# A helical minibinder against a Streptomycetaceae aromatase/cyclase

Target, an aromatase/cyclase or one domain of it: MPSELHESGHEIKISAPAETVYRLLAEADDWPRVFPPSIYVDHLERGEREERIRIWATAGDTVKNWTSHRTLDPEQLRIRFRQEVSTPPVAAMGGAWHIEALPSGETLVRLDHDYRAVDADSLGWLDDVVDRNSPTQLGSLE

Starting binder: MSKEELIDLLIEVLVKADKGGSDEELEEAFKEVVKKYPDNKRLLKRVAKSYFRVRGREWLLPVLESQ

Folding the sequences together gives this model.
């Protein structure tokens, strides 16, 4: 029985224009260059505002992959994502990137996740994974 | 074999060879996959290029061009 829904949010300020940060996040082909531990991204379907991508990434000594559906909103500088097929112990994973230009000239980037584990026993592990990986991914944007 | 399965195979082979830590094992692992799936050489080179960049093995990029 899947766990309850958990949510988390992390953010960072970046000294780059908001539109530049958006393009970096929106161009999935560049993700391996920007976001360790990502190895490769393949587009399964590519539309203007929606895409399906498959992502390969290292997890310690292993490789994991998942398919993500992304919704791209360049007007609001927002990218929503949701795993189509999750790999145990993840039962559901999704979230959103929010990008906001600040008066200082900096850009605020917020990464929100929502997720469920395959069971309650796995949820603590998944919390730890998200709390470790999300700030690391945000830090890669600097 | 599907595109995704071949990508999966190559990355798994490269990660396994990388555990040994030698450039020769990585180079040989890539060459063996190309030899087995020569019609997919362009795809395999693209994936391996990304792998070598991510894992800090950029000096191996010329090996990809020799295939």
């Amino acid at each position: 029985m899947p766990s309850e829904l958990h949510e988390s949010g992390h953010e960072i300020k970046i000294s780059a224009p908001a539109e530049t940060v958006y393009r970096l996040l929106a161009e999935a082909d560049d993700w391996p260059r920007v976001f360790p531990p990502s190895i490769y991204v393949d587009h399964l379907e590519r539309g203007e505002r929606e895409e399906r991508i498959r992502i390969w990434a290292t997890a310690g000594d292993t490789v994991k992959n998942w398919t993500s559906h992304r919704t791209l909103d360049p007007e609001q500088l927002r990218i929503r994502f949701r795993q189509e097929v999750s790999t145990p112990p993840v039962a559901a994973m999704g979230g959103a990137w929010h990008i906001e230009a600040l008066p200082s000239g900096e850009t605020l980037v917020r990464l929100d996740h929502d997720y469920r584990a395959v069971d309650a026993d796995s949820l603590g592990w998944l919390d730890d994974v998200v709390d470790r990986n999300s700030p690391t991914q945000l830090g890669s944007l600097e | 074999m599907s595109k995704e399965e071949l990508i999966d195979l190559l990355i798994e082979v490269l990660v396994k060879a990388d555990k040994g830590g030698s450039d020769e094992e990585l180079e040989e692992a890539f060459k063996e996959v190309v030899k087995k799936y020569p019609d997919n050489k362009r795809l395999l080179k693209r994936v391996a290029k990304s792998y070598f960049r991510v894992r800090g093995r950029e000096w191996l990029l010329p090996v990809l061009e020799s295939q």

## The site

The site lay mainly on the target's β-strands, where I39, Y40, W56 and V63 formed a largely hydrophobic surface alongside the polar D42, R54, T58 and N65. A target helix contributed P32 and R33. The binder met this surface with helices 1 and 3.

All structures and binding effects described here were predicted by computation, and none was measured. Each design was made from, and compared with, the best binder so far, called the baseline. Substitutions always refer to the binder.

## I7Y/V15L

In binder helix 1, I7 rested against target Y40, D42 and W56, and V15 against target V63. Under I7Y/V15L, predicted affinity held about steady, and the baseline was kept. The tyrosine retained target Y40 and W56 but not D42, while the leucine exchanged target V63 for T58, D61 and T62. Gains and losses may have cancelled.

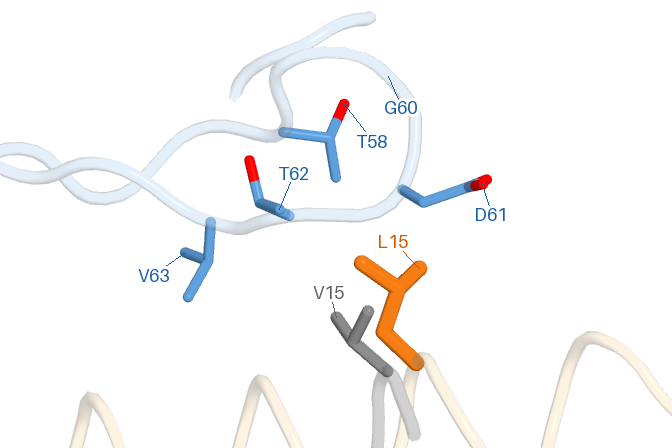
V15L beside target T58, D61, T62 and V63, with the old side chain gray, the new one orange and target residues blue. Dashes in these pictures mark polar contacts in a single prediction; the description keeps to bonds found in a majority of the models.

## K3R/R46W

Binder K3, in helix 1, formed a salt bridge with target D42, and binder R46, in helix 3, hydrogen-bonded to and lay against target Y40. Against K3R/R46W, the baseline was predicted to remain the better binder. The new arginine kept the bridge and bonded to target Y40, whereas the tryptophan only touched that ring. Losing the original hydrogen bond may have outweighed the new one, though neither substitution was tested alone.

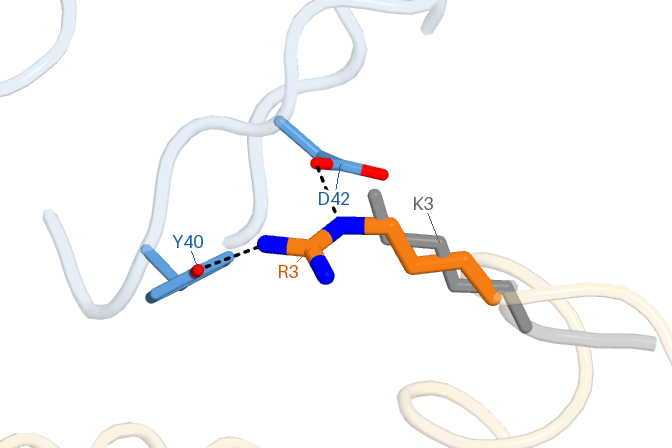
K3R with target Y40 and D42.

## I7A/I11N/L43M

Binder I7 and I11, a helical turn apart, together covered target I39, Y40, D42, W56 and V63, while binder L43 in helix 3 grazed Y40. I7A/I11N/L43M was predicted to impair binding severely. No reliable bound arrangement emerged, plausibly because small alanine and polar asparagine removed much of the central hydrophobic surface.

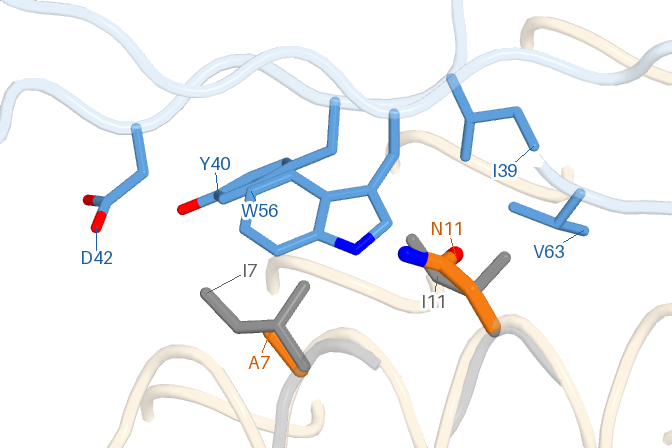
I7A and I11N laid onto the baseline pose, with target I39, Y40, W56 and V63.

## I7L/K19F

Binder I7 touched target Y40, D42 and W56, and K19, farther along helix 1, touched target D61. I7L/K19F was computed to be an affinity-reducing change. The leucine kept target Y40 and W56, and the phenylalanine still met D61. Altered branching or a nonpolar ring beside a carboxylate could each have been responsible.

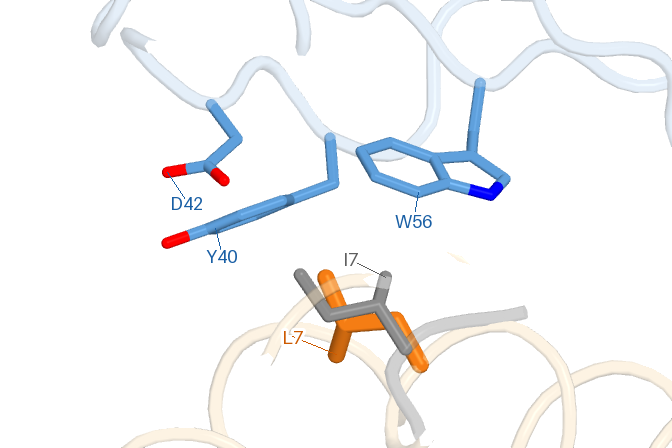
I7L with target Y40, D42 and W56.

## I7F

This design changed only binder I7, in its seat against target Y40, D42 and W56. The prediction was a large regression from the baseline. Phenylalanine still reached both target rings, so the contacts alone did not explain the drop. Its bulk may have fitted poorly, a cost perhaps offset in the tyrosine design by the hydroxyl or by V15L.

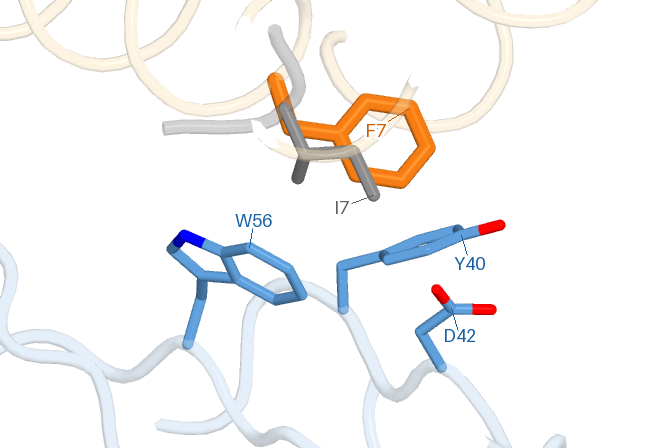
I7F with target Y40, D42 and W56.

## I7V

The same isoleucine, beside target Y40, D42 and W56, was shortened by one carbon. Under I7V, modelled affinity was essentially unchanged, and the baseline stood. Valine held target Y40 and W56 without D42, suggesting that the D42 contact was dispensable and that a compact, β-branched shape suited this spot.

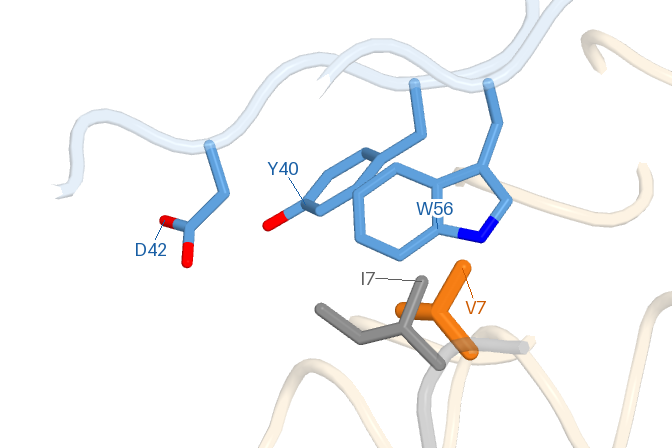
I7V with target Y40, D42 and W56.

## Y51W

Binder Y51, in helix 3, lay against target I39. The baseline was expected to outperform Y51W. Tryptophan kept that contact, but binder E4, V15 and K19 parted from target L44, V63 and D61, respectively. The larger ring may have disturbed the seating of helix 1.

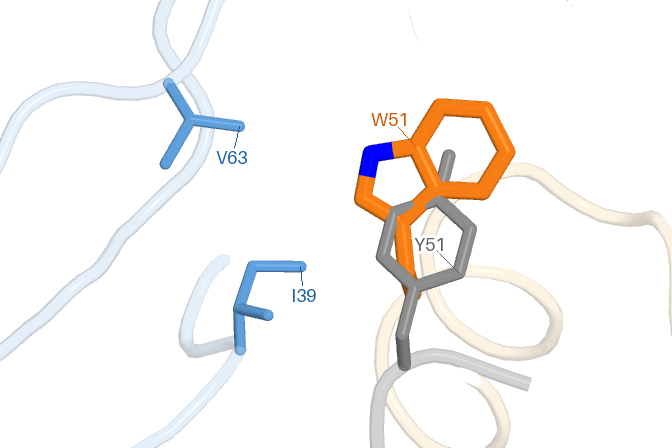
Y51W with target I39 and V63.

## I11W

Binder I11 nestled among target I39, W56 and V63. I11W was predicted to weaken binding greatly. The binder shifted, the tryptophan met target I39, T58 and V63, and binder D8 lost its hydrogen bond to target W56. The indole was probably too large for the space isoleucine had filled.

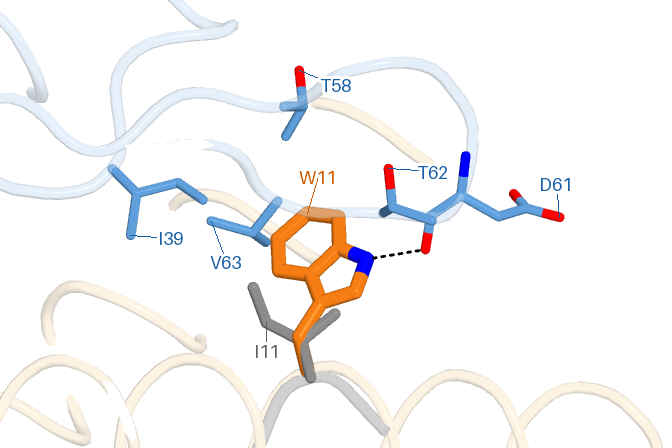
I11W with target I39, T58 and V63, the old binder laid onto the new pose.

## I7N/I11K

Binder I7 and I11 both leaned on target W56, with Y40 and I39 among their other partners. I7N/I11K was modelled as a strongly affinity-reducing change. The binder could not be placed with confidence. An amide and a charged amine are costly to strip of water, which probably disfavored them on this hydrophobic patch.

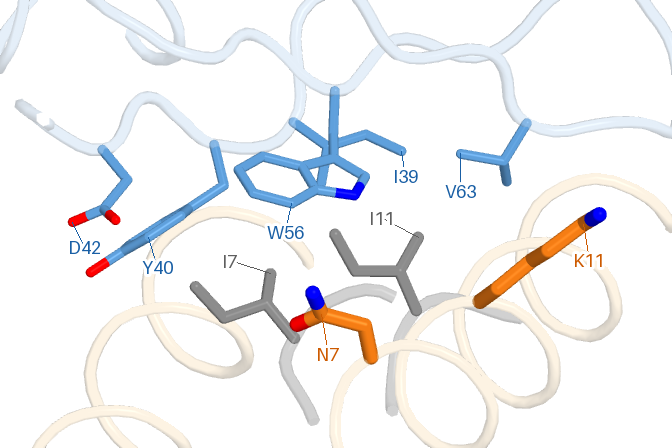
I7N/I11K laid onto the baseline pose, with target I39, Y40, W56 and V63.

## Y51F

This substitution removed the hydroxyl from binder Y51, which touched target I39. The result was a predicted improvement, and Y51F entered the baseline. Phenylalanine kept the contact with target I39, while some peripheral helix 1 contacts lapsed. The contacts did not explain the gain, although a wholly nonpolar ring may have better suited its aliphatic partner.

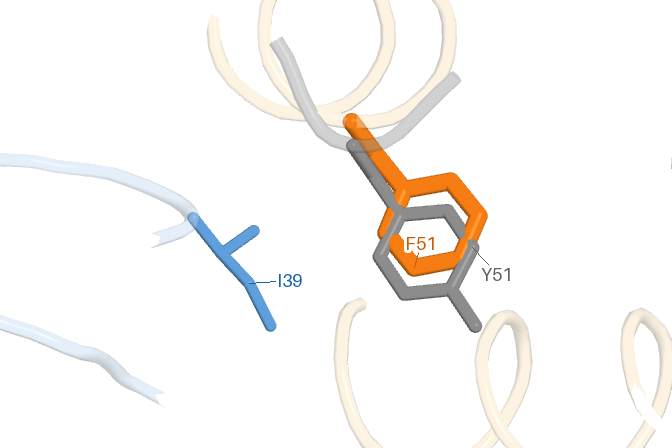
Y51F with target I39.

## E4K/V13A

In helix 1, binder E4 touched target R54 and W56 and sat near the like-charged target D42, while binder V13 had no consistent target contact. Under E4K/V13A, predicted affinity rose, and both substitutions were carried forward. The lysine touched target R54, the alanine stayed out of the interface, and binder K3 again packed against target D42. Relief of repulsion between carboxylates was a plausible cause, but alanine's preference for helices could also have contributed.

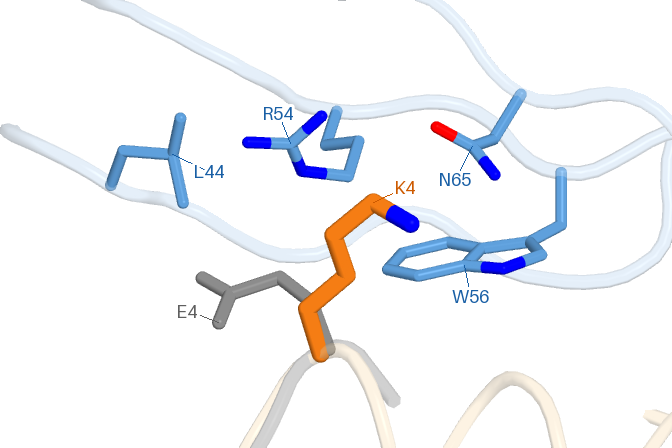
E4K with target L44, R54, W56 and N65.

## K4F/I11M

Binder K4 now touched target R54, and binder I11 still met target I39, W56 and V63. Set against K4F/I11M, the baseline was predicted to be much the better binder. Yet the phenylalanine spread over target D42, L44, R54 and W56, and the methionine added target Y40. Covering charged groups with a ring, or immobilizing a flexible methionine, may have cost more than the broader contact returned.

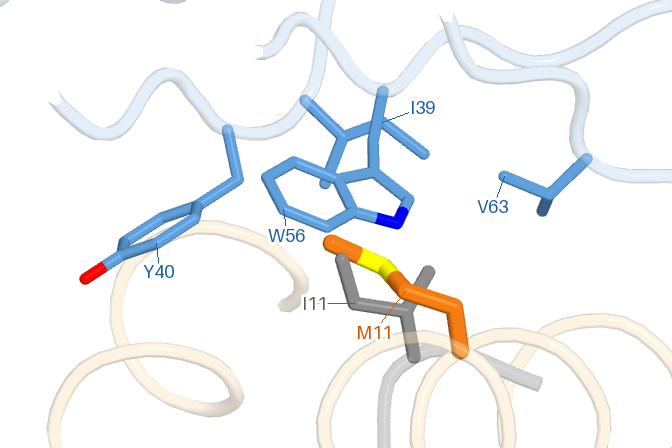
I11M with target I39, Y40, W56 and V63.

## E24K/R53I/V54A

Binder E24 in helix 2 and R53 in helix 3 had no lasting target contacts, while binder V54 touched target P32. E24K/R53I/V54A was predicted to improve binding and became the baseline. The isoleucine reached target R33, the alanine kept P32, and the lysine remained unengaged. Packing along the arginine's aliphatic stem may have helped, but no substitution could be credited individually.

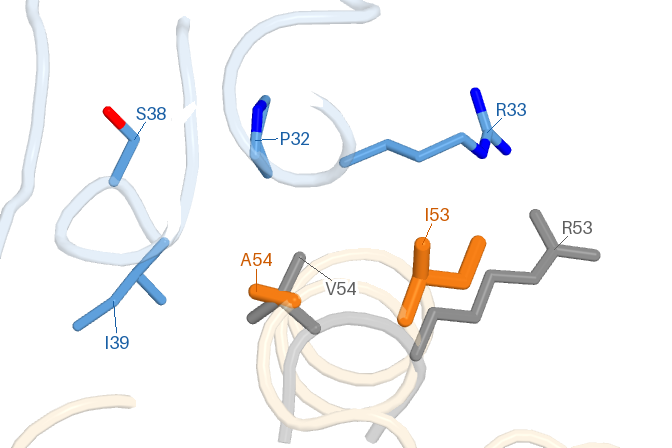
R53I and V54A with target P32, R33, S38 and I39.

## I7A/S50L

Binder I7 lay on target Y40 and W56, while S50 in binder helix 3 touched Y40 and hydrogen-bonded to the backbone of target I39. I7A/S50L was computed to reduce affinity sharply. No dependable pose was found. Alanine offered less hydrophobic surface and leucine's side chain could not hydrogen-bond, so either or both may have unseated the binder.

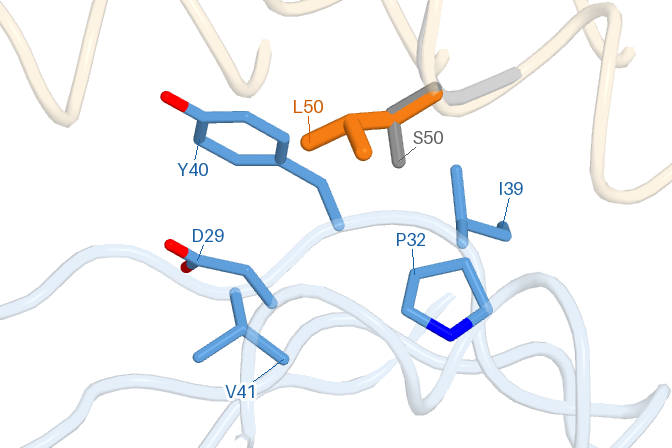
S50L laid onto the baseline pose, with target P32, I39, Y40 and V41.

## K4R/I11E

Binder K4 adjoined target R54, and binder I11 sat among target I39, W56 and V63. K4R/I11E registered as a large predicted regression. The bound arrangement was uncertain. Since arginine preserved the charge at position 4, a carboxylate in the hydrophobic center seemed the likelier cause, though it was not isolated.

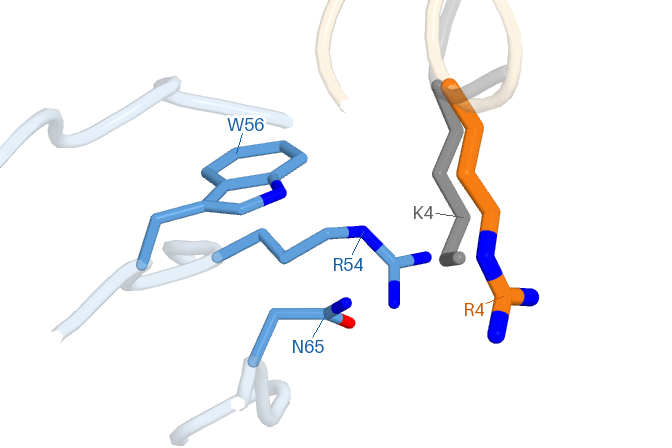
K4R laid onto the baseline pose, with target R54, W56 and N65.

## D8V/R46E

Binder D8, in helix 1, hydrogen-bonded to target W56 and N65, and binder R46 to target Y40. Under D8V/R46E, expected affinity fell steeply. The valine only brushed target I39, the glutamate found no stable partner, and binder V15 left target V63. Both helices had probably lost polar anchors that held them in register.

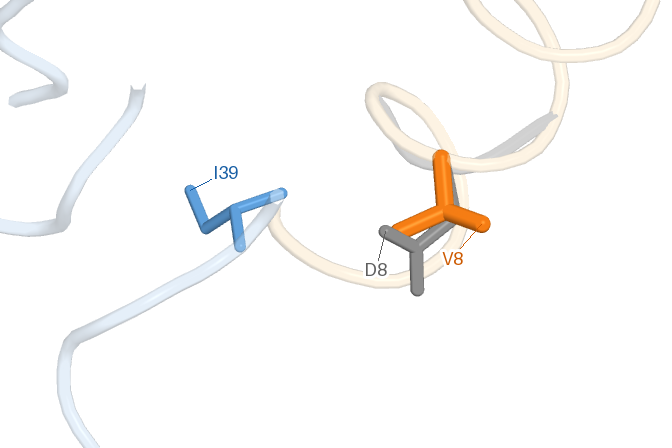
D8V with target I39, the old binder laid onto the new pose.

## I11L/R46Y

Binder I11 contacted target I39, W56 and V63, and binder R46 bonded to target Y40. The baseline was predicted to bind better than I11L/R46Y. The leucine lost target V63, and the tyrosine lay against target P32 and Y40 without the hydrogen bond. Binder S50, F51 and I53 also lost packing contacts, suggesting that helix 3 sat less snugly.

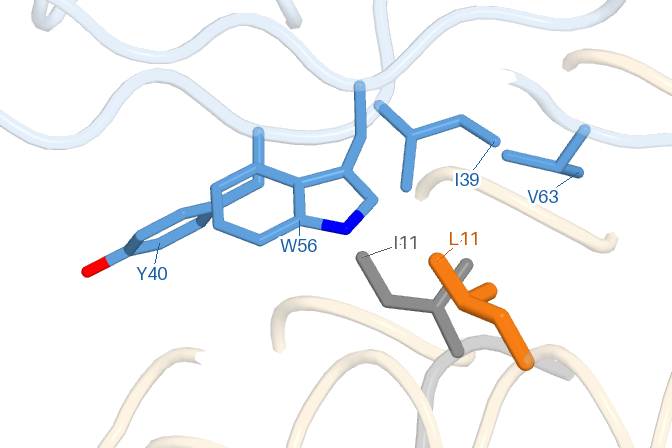
I11L with target I39, Y40, W56 and V63.

## The resulting binder

The best design carried E4K/V13A/E24K/Y51F/R53I/V54A. It was predicted to bind far better than the starting binder, with a confidently modelled interface.

Final binder: MSKKELIDLLIEALVKADKGGSDKELEEAFKEVVKKYPDNKRLLKRVAKSFFIARGREWLLPVLESQ

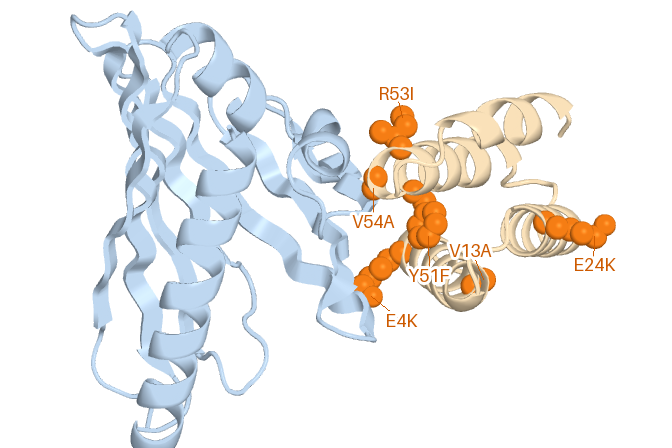
The final complex, with the target pale blue, the binder pale orange and side chains that differ from the start as orange spheres.

## What the target wanted from a binder

The predictions favored compact, β-branched hydrophobic side chains over target I39, Y40, W56 and V63: isoleucine or valine at binder position 7, and isoleucine at 11. Tyrosine at 7 was tolerated alongside V15L, whereas every design that replaced I11 fared worse. Around this center, the best designs kept hydrogen bonds from binder D8 to target W56 and N65, from binder R46 to target Y40, and from binder S50 to the target I39 backbone, plus the salt bridge from binder K3 to target D42. These polar positions were varied only in combination.

At binder position 51, the predictions preferred phenylalanine to tyrosine, and tyrosine to tryptophan. Lysine at 4, isoleucine at 53 and alanine at 54 belonged to favored combinations, although their separate contributions remained unknown. The predictions argued against polar or charged residues in the hydrophobic center, phenylalanine at 7, tryptophan at 11, and the exchange of hydrogen bonds for nonpolar bulk.